# Tuning a minibinder against D-dopachrome decarboxylase

The target is D-dopachrome decarboxylase from Pectinidae.

Target sequence: MPFIMCYTNLTKDKLPDEFAKWISELVSEVLTKPMEKITTTVSTDIDMMRMGSSGPTMMVQIHSIGVFDAERNPGYTEKFIKAIHEKLEVPPNRVVLQYLPVDKVMVGNVP

Starting binder sequence: NSPAARDPAFRARLKAIFDRFADADDDQNEADQGAAARQMLTLMHDNGVLPAPRDRERFDRMAANPGGVRVKSIDDMIVIFRNAKRVLGLQ

This is the structural model for those sequences.
């Protein structure tokens, strides 16, 4: 069950309509996890710094069970950065992915 | 879409395997995920499903050697997953 947290200093009006759906669909495809297993939060208009700059930046935290390792993570990063840069025009070096493995027992939800 | 894509029995079988693949979240079991992926691939291929054009080369290569499909191959898994979703009409 993936959990997606997007943080950006972009204002809400700079994001496409239904961006939470768009990023959920992107993660669903790249991680091969069905949309119904995904929960997404998008936070805009926040104060961010990267590489000494407050320029356009996006950090995407992805918590997921059983998909993250040293072999696969670089391929995920390539796909996510490309897609997010193309969608939002955030420079590739200002798109940051954080992969957070989750143990199944640490997820609480109603079926 | 092939006639198989509209067949309720085929769709039910493919959906059951797709759900087992998706349930890997619950089990943390790469072997079961790989087996379900190979089963989806083989079931689609054996029933004449044509993959999306961008996926044709990889899909056909995998179908010729399903034992070579690796869970840790992101592109193998994406191709299988998105073509199964397309056949099932899932988002």

All structures and effects on binding described here are computer predictions, not measurements.

## 1. F81L and K85F

Each variant is compared with the template, the best design so far. In the binder's fourth helix, Phe81 lies against target Glu29, Thr32 and Lys33, while Lys85 grazes Ser28. What follows from F81L with K85F?

The pair is predicted to be very harmful, so the template stands. The binder has no reliable placement. Leucine may not replace the ring's broad surface, but K85F could also be responsible.

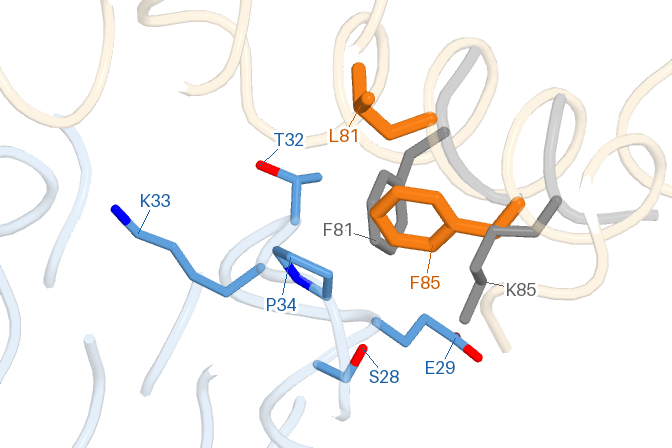
F81L and K85F near target Ser28, Glu29, Thr32, Lys33 and Pro34, with old side chains gray, new ones orange and target residues blue. These views use one predicted model apiece and draw its polar contacts as dashes; only those that persist from model to model count as bonds in the text.

## 2. R82Q

Binder Arg82, in the same helix, forms a salt bridge with target Glu29. How does the neutral substitution R82Q fare?

This mutation is predicted to be very harmful and is dropped. The binding arrangement becomes uncertain. Glutamine can hydrogen bond but is shorter and uncharged, suggesting that the charge pairing matters.

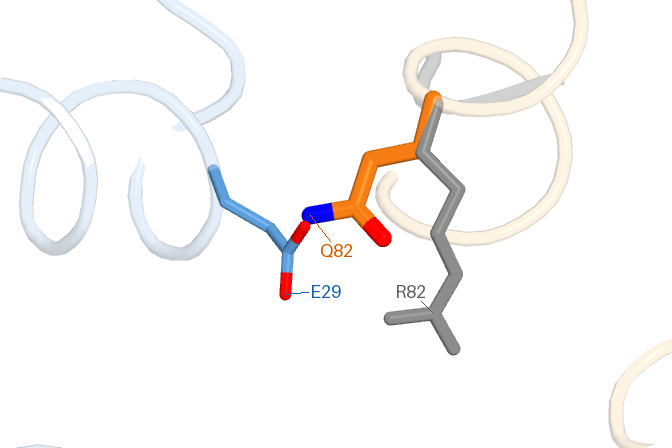
R82Q beside target Glu29, overlaid on the template's pose.

## 3. K72E and D75S

Binder loop residue Lys72 forms a salt bridge with target Asp69 and touches Glu71 and Arg72. In the fourth helix, Asp75 pairs with target Lys79. What do K72E and D75S do?

They are predicted to be very harmful, and neither is kept. No dependable complex emerges. One puts an acid beside target acids and the other removes a lysine's partner, so either could explain the loss.

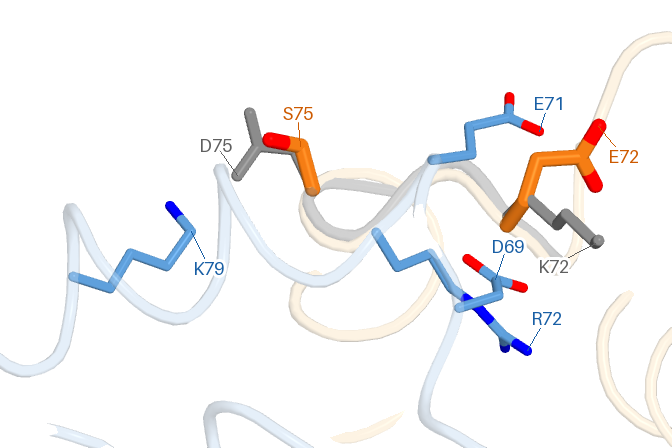
K72E and D75S near target Asp69, Glu71, Arg72 and Lys79, overlaid on the template's pose.

## 4. D27P, M77E and F81D

Asp27, in the binder's first helix, brushes target Lys104. In the fourth, Met77 grazes Thr32 and Phe81 covers Glu29, Thr32 and Lys33. What comes of D27P, M77E and F81D?

The combination is predicted to be very harmful and is discarded. The binder's position is unresolved. Proline may disturb the helix, and the new acids replace nonpolar surface near target Glu29, but these effects cannot be separated.

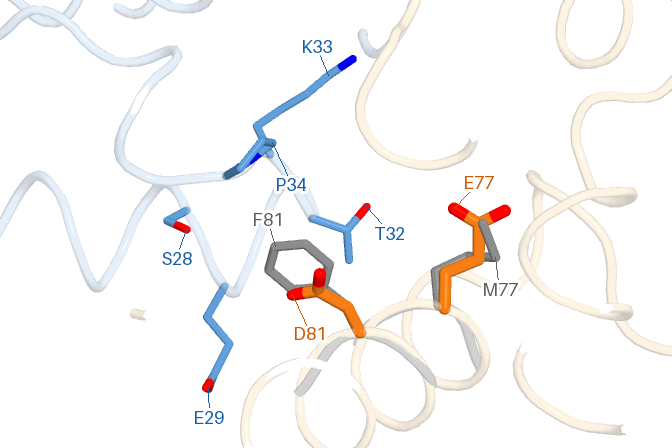
F81D and M77E near target Glu29, Thr32 and Lys33, overlaid on the template's pose.

## 5. D26E and Q28W

Binder Asp26, in the first helix, rests against target Lys104. Loop residue Gln28 touches Ile65 and hydrogen bonds to the backbone of Val102. How do D26E and Q28W change things?

Together they are predicted to be helpful, and this variant becomes the template. Glu26 makes a backbone hydrogen bond to Lys104, while Trp28 settles against Gly66. Glycine leaves room for a ring, which may help, though neither mutation is tested alone.

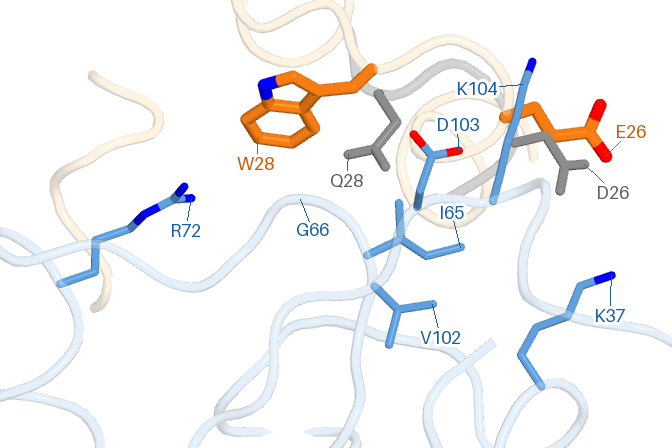
Q28W and D26E near target Ile65, Gly66, Val102 and Lys104.

## 6. V71A

Binder Val71 sits in the loop before the fourth helix and only skims target Arg72. What is the effect of trimming it with V71A?

The change is predicted to be very harmful, and valine stays. The binder cannot be placed with confidence. So faint a contact does not explain this; valine may instead shape the loop for its charged neighbors.

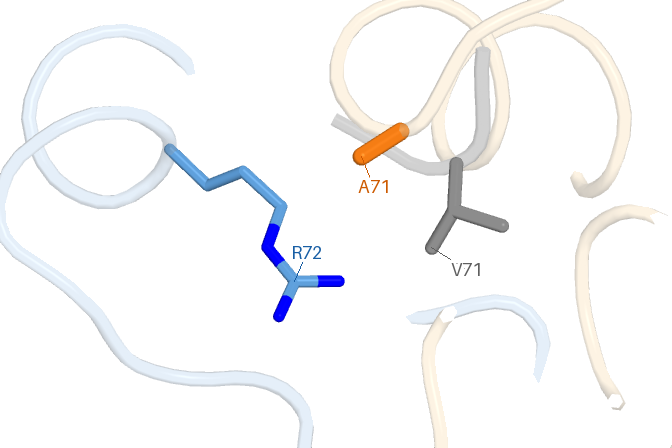
V71A near target Arg72, overlaid on the template's pose.

## 7. A22L

Ala22, in the binder's first helix, lies against target Pro34. What does the larger side chain of A22L bring?

It is predicted to be harmful and is not adopted. Leu22 still touches Pro34, and binder Glu26 gains a salt bridge with Lys37, but binder Phe21 loses Thr32. The extra bulk probably nudges the helix out of its fit.

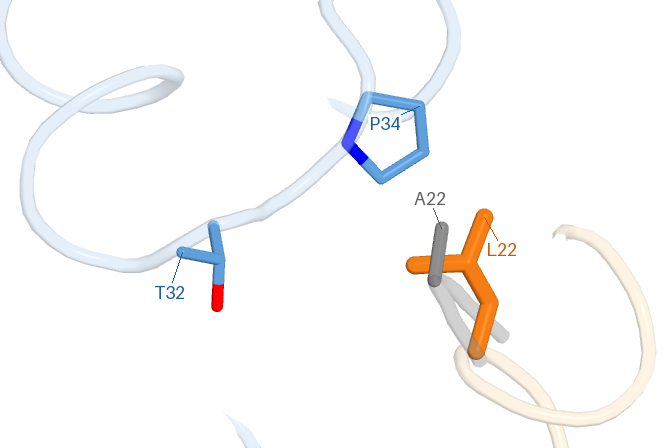
A22L beside target Thr32 and Pro34.

## 8. W28D, V71D and F81A

In the binder, Trp28 meets target Gly66, Val71 skims Arg72, and Phe81 rests on Thr32 and Lys33. Where do W28D, V71D and F81A lead?

This set is predicted to be very harmful, leaving the template unchanged. No trustworthy pose is found. All three remove nonpolar surface, and since altering Val71 alone is already costly, the loss of the rings cannot be judged separately.

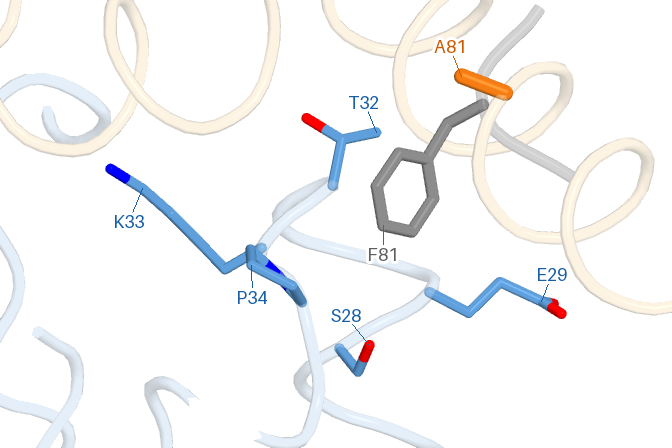
F81A near target Glu29, Thr32, Lys33 and Pro34, overlaid on the template's pose.

## 9. V71L

Binder Val71, with its light touch on target Arg72, now grows by one carbon. How does V71L turn out?

Leucine is predicted to be very harmful and is rejected. It holds no consistent target contact, while binder Arg70 loses its salt bridge with Glu71 and Trp28 leaves Gly66. With both smaller and larger replacements faring poorly, the loop may depend on valine's branched shape.

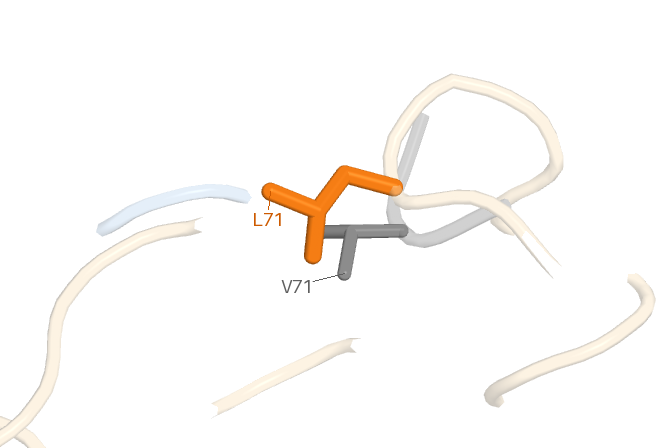
V71L, with the old binder overlaid on the new pose and no target residue near enough to draw.

## 10. F21V, D27Y and W28E

In and just beyond the binder's first helix, Phe21 touches target Thr32, Asp27 forms a salt bridge with Lys104, and Trp28 meets Gly66. What happens with F21V, D27Y and W28E?

The trio is predicted to be harmful, so the template carries on. None of the new residues keeps a stable hold on the target. Lost ring packing, the lost charge pair or both may account for the decline.

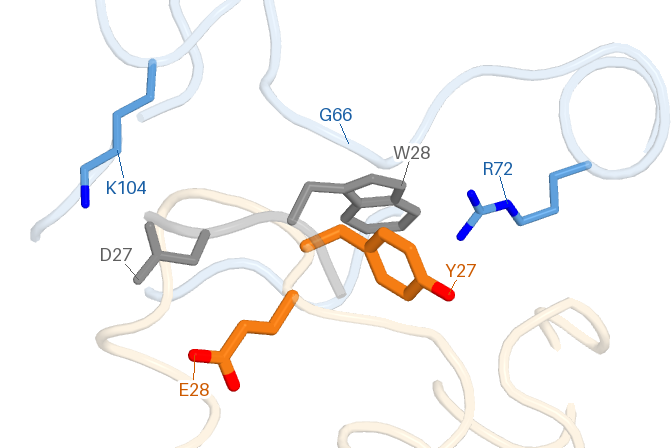
W28E and D27Y near target Gly66, Arg72 and Lys104.

## 11. E26I, V71N and I78L

Binder Glu26 has a backbone hydrogen bond to target Lys104, and Val71 grazes Arg72. Ile78, in the fourth helix, nestles against Glu29, Val30 and Lys79. How does the design respond to E26I, V71N and I78L?

The variant is predicted to be very harmful and is set aside. Its docking is unreliable. Replacing Val71 might be enough to cause this, so little can be concluded about the other two mutations.

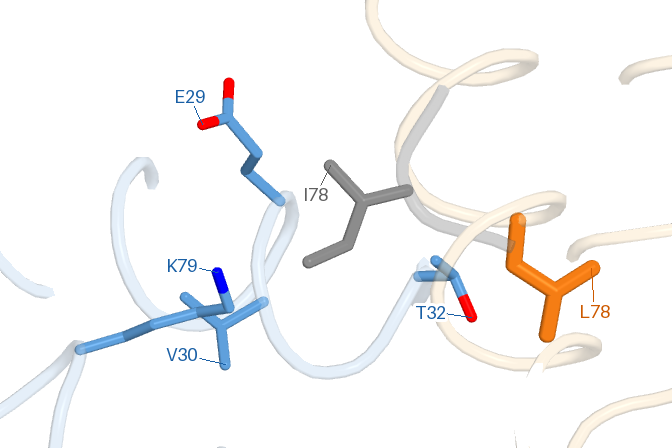
I78L near target Glu29, Val30, Thr32 and Lys79, overlaid on the template's pose.

## 12. D25S

Asp25, in the binder's first helix, forms a salt bridge with target Lys33 and hydrogen bonds to the backbone of Met1. What results from the small, neutral residue of D25S?

Serine is predicted to be helpful and joins the template. Ser25 hydrogen bonds to Lys33 through both side chain and backbone. Neighboring Glu26 takes over the salt bridge and the Met1 hydrogen bond, and also leans against Met1. Removing one acid apparently lets the longer one beside it fill this site.

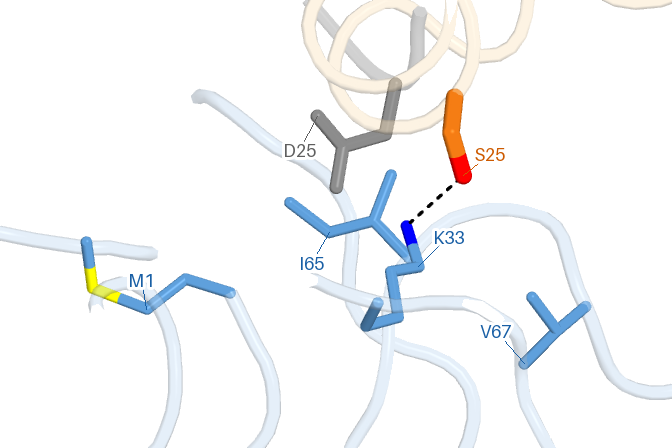
D25S near target Met1, Lys33, Ile65 and Val67.

## 13. S25D, K72F and Q91M

Binder Ser25 hydrogen bonds to target Lys33, and Lys72 pairs with Asp69. The terminal Gln91 lightly touches Lys21, Glu25 and Met35. What do S25D, K72F and Q91M produce?

These mutations are predicted to be very harmful, and none is retained. The binder shifts: Asp25 rests against Lys104, Glu26 loses Met1 and Lys33, and Phe72 and Met91 find no lasting partners. Binder Gln33 gains a hydrogen bond to target Arg72, but that seems a poor exchange for the lost salt bridges.

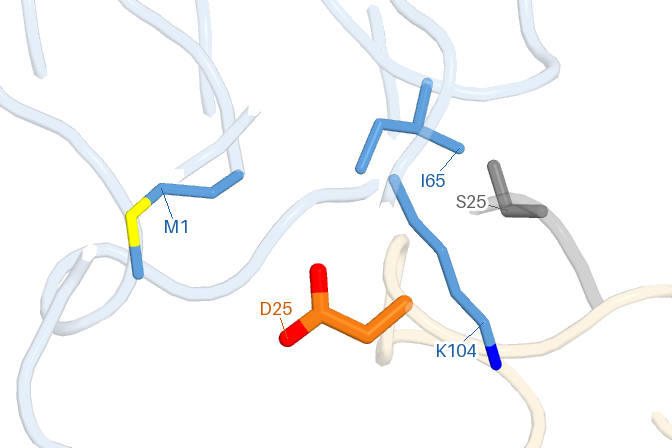
S25D near target Met1, Ile65 and Lys104, with the old binder overlaid on the new pose.

## 14. F18M and E26R

In the binder's first helix, Phe18 brushes target Pro34, while Glu26 engages Met1 and Lys33. What is the outcome of F18M with E26R?

The pairing is predicted to be very harmful and goes no further. The binding mode is left in doubt. Arginine would plausibly be repelled by Lys33, although losing Phe18 could also unsettle the binder's own fold.

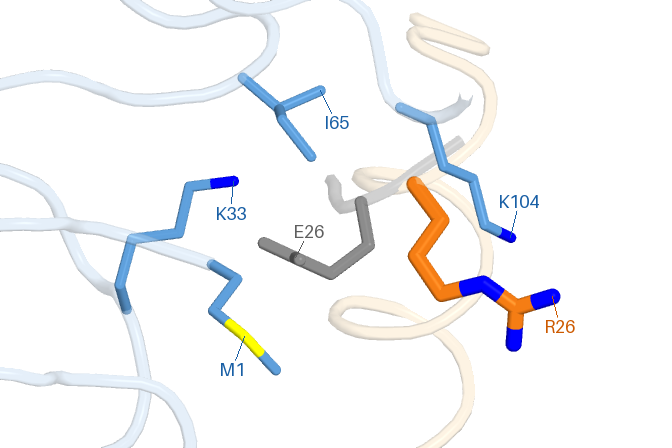
E26R near target Met1, Lys33, Ile65 and Lys104, overlaid on the template's pose.

## 15. F21Y, W28Q and K72R

Binder Phe21 touches target Thr32, and Trp28 meets Gly66. Lys72 pairs with Asp69 while lying against target Glu71 and Arg72. How do F21Y, W28Q and K72R perform?

They are predicted to be helpful, giving a new template. Tyr21 keeps its contact with Thr32 and adds a hydrogen bond, while Gln28 touches Ile65 and Gly66. Binder Arg72 preserves the Asp69 salt bridge despite the like charge of target Arg72 nearby.

Elsewhere, binder Phe81 trades Glu29 for Pro34, Gln91 hydrogen bonds to Glu25, and Ser25 loses its backbone bond to Lys33. Adding polar contacts while preserving ring and charge may explain the gain, but no single mutation can claim it.

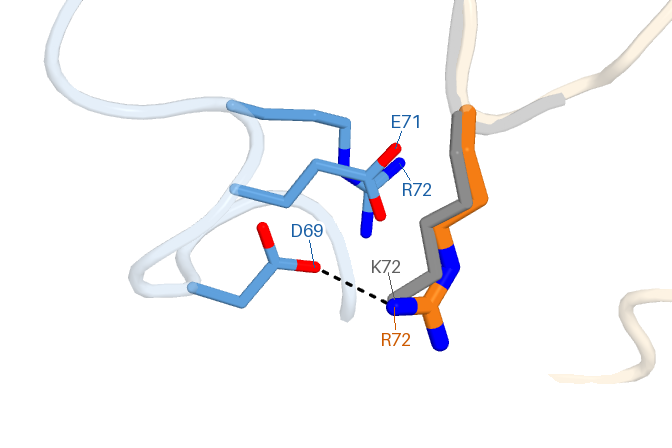
K72R among target Asp69, Glu71 and Arg72.

## 16. I74F and I78V

In the binder's fourth helix, Ile74 fits against target Arg72, Gly75, Tyr76 and Lys79, and Ile78 against Glu29, Val30 and Lys79. What if I74F enlarges one while I78V shrinks the other?

The exchange is predicted to be very harmful, so both isoleucines remain. Phe74 touches Leu31, Thr32, Arg72 and Tyr76, while Val78 touches only Thr32. Binder Arg54 gains a salt bridge with Glu29, but binder Arg70 and Arg72 lose theirs, and Asp19 approaches the like-charged target Glu36. The altered shapes probably reseat the helix and pull its loop away.

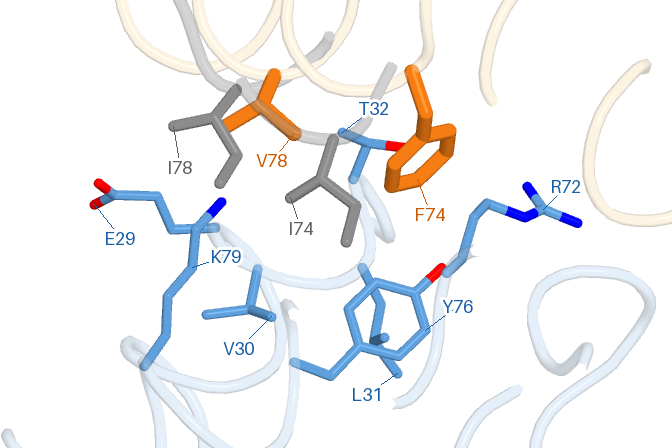
I74F and I78V near target Glu29, Val30, Leu31, Thr32, Arg72, Tyr76 and Lys79.

## 17. Q28V and I74V

Binder Gln28 lies against target Ile65 and Gly66, and Ile74 against Arg72, Gly75, Tyr76 and Lys79. What do the valines of Q28V and I74V do?

They are predicted to be very harmful, and the template is kept. No convincing bound arrangement appears. Valine may underfill the site at 74 or fall short at 28; this variant cannot distinguish the two.

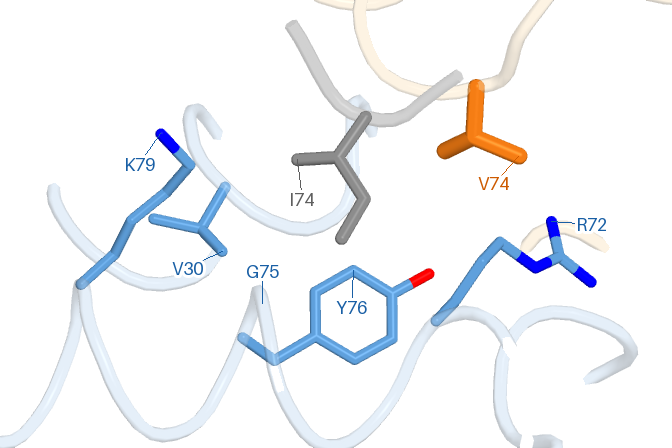
I74V near target Val30, Arg72, Gly75, Tyr76 and Lys79, overlaid on the template's pose.

## What the predictions favor

The best design is variant 15, which differs from the start by F21Y, D25S, D26E and K72R. It has a confidently modelled interface and is predicted to bind far better than the starting binder.

Final binder sequence: NSPAARDPAFRARLKAIFDRYADASEDQNEADQGAAARQMLTLMHDNGVLPAPRDRERFDRMAANPGGVRVRSIDDMIVIFRNAKRVLGLQ

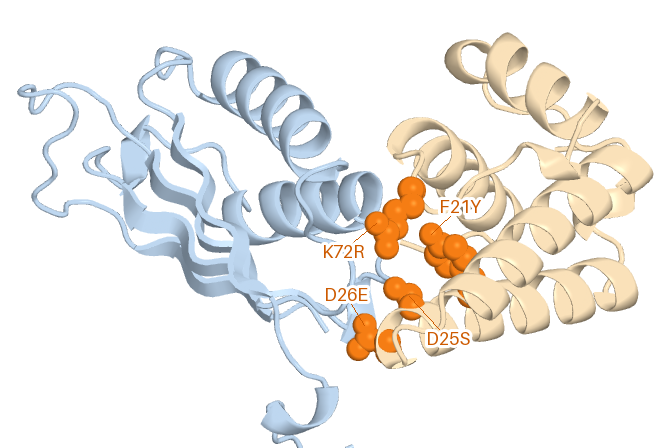
The final complex, with the target pale blue, the binder pale orange and side chains that differ from the start as orange spheres.

The predictions favor a nonpolar center made of binder Ile74, Ile78 and Phe81, covering target residues 29 to 34 and 72 to 79. Every variant altering these fares much worse, though always with more than one mutation.

Around that center, they favor complementary charges: binder Arg82 with target Glu29, Arg70 with Glu71, Arg72 with Asp69, Asp75 with Lys79, and Asp27 with Lys104. Of these, only Arg82 is tested alone.

Along the binder's first helix, the preferred pattern is tyrosine at 21 for target Thr32, a small residue at 22 against Pro34, and serine at 25 beside a glutamate at 26 that reaches Met1 and Lys33. Position 28 accommodates glutamine or tryptophan near Gly66.

The predictions argue against removing or reversing the paired charges, adding bulk at 22, reshaping the nonpolar center, or replacing binder Val71, which appears important despite hardly meeting the target.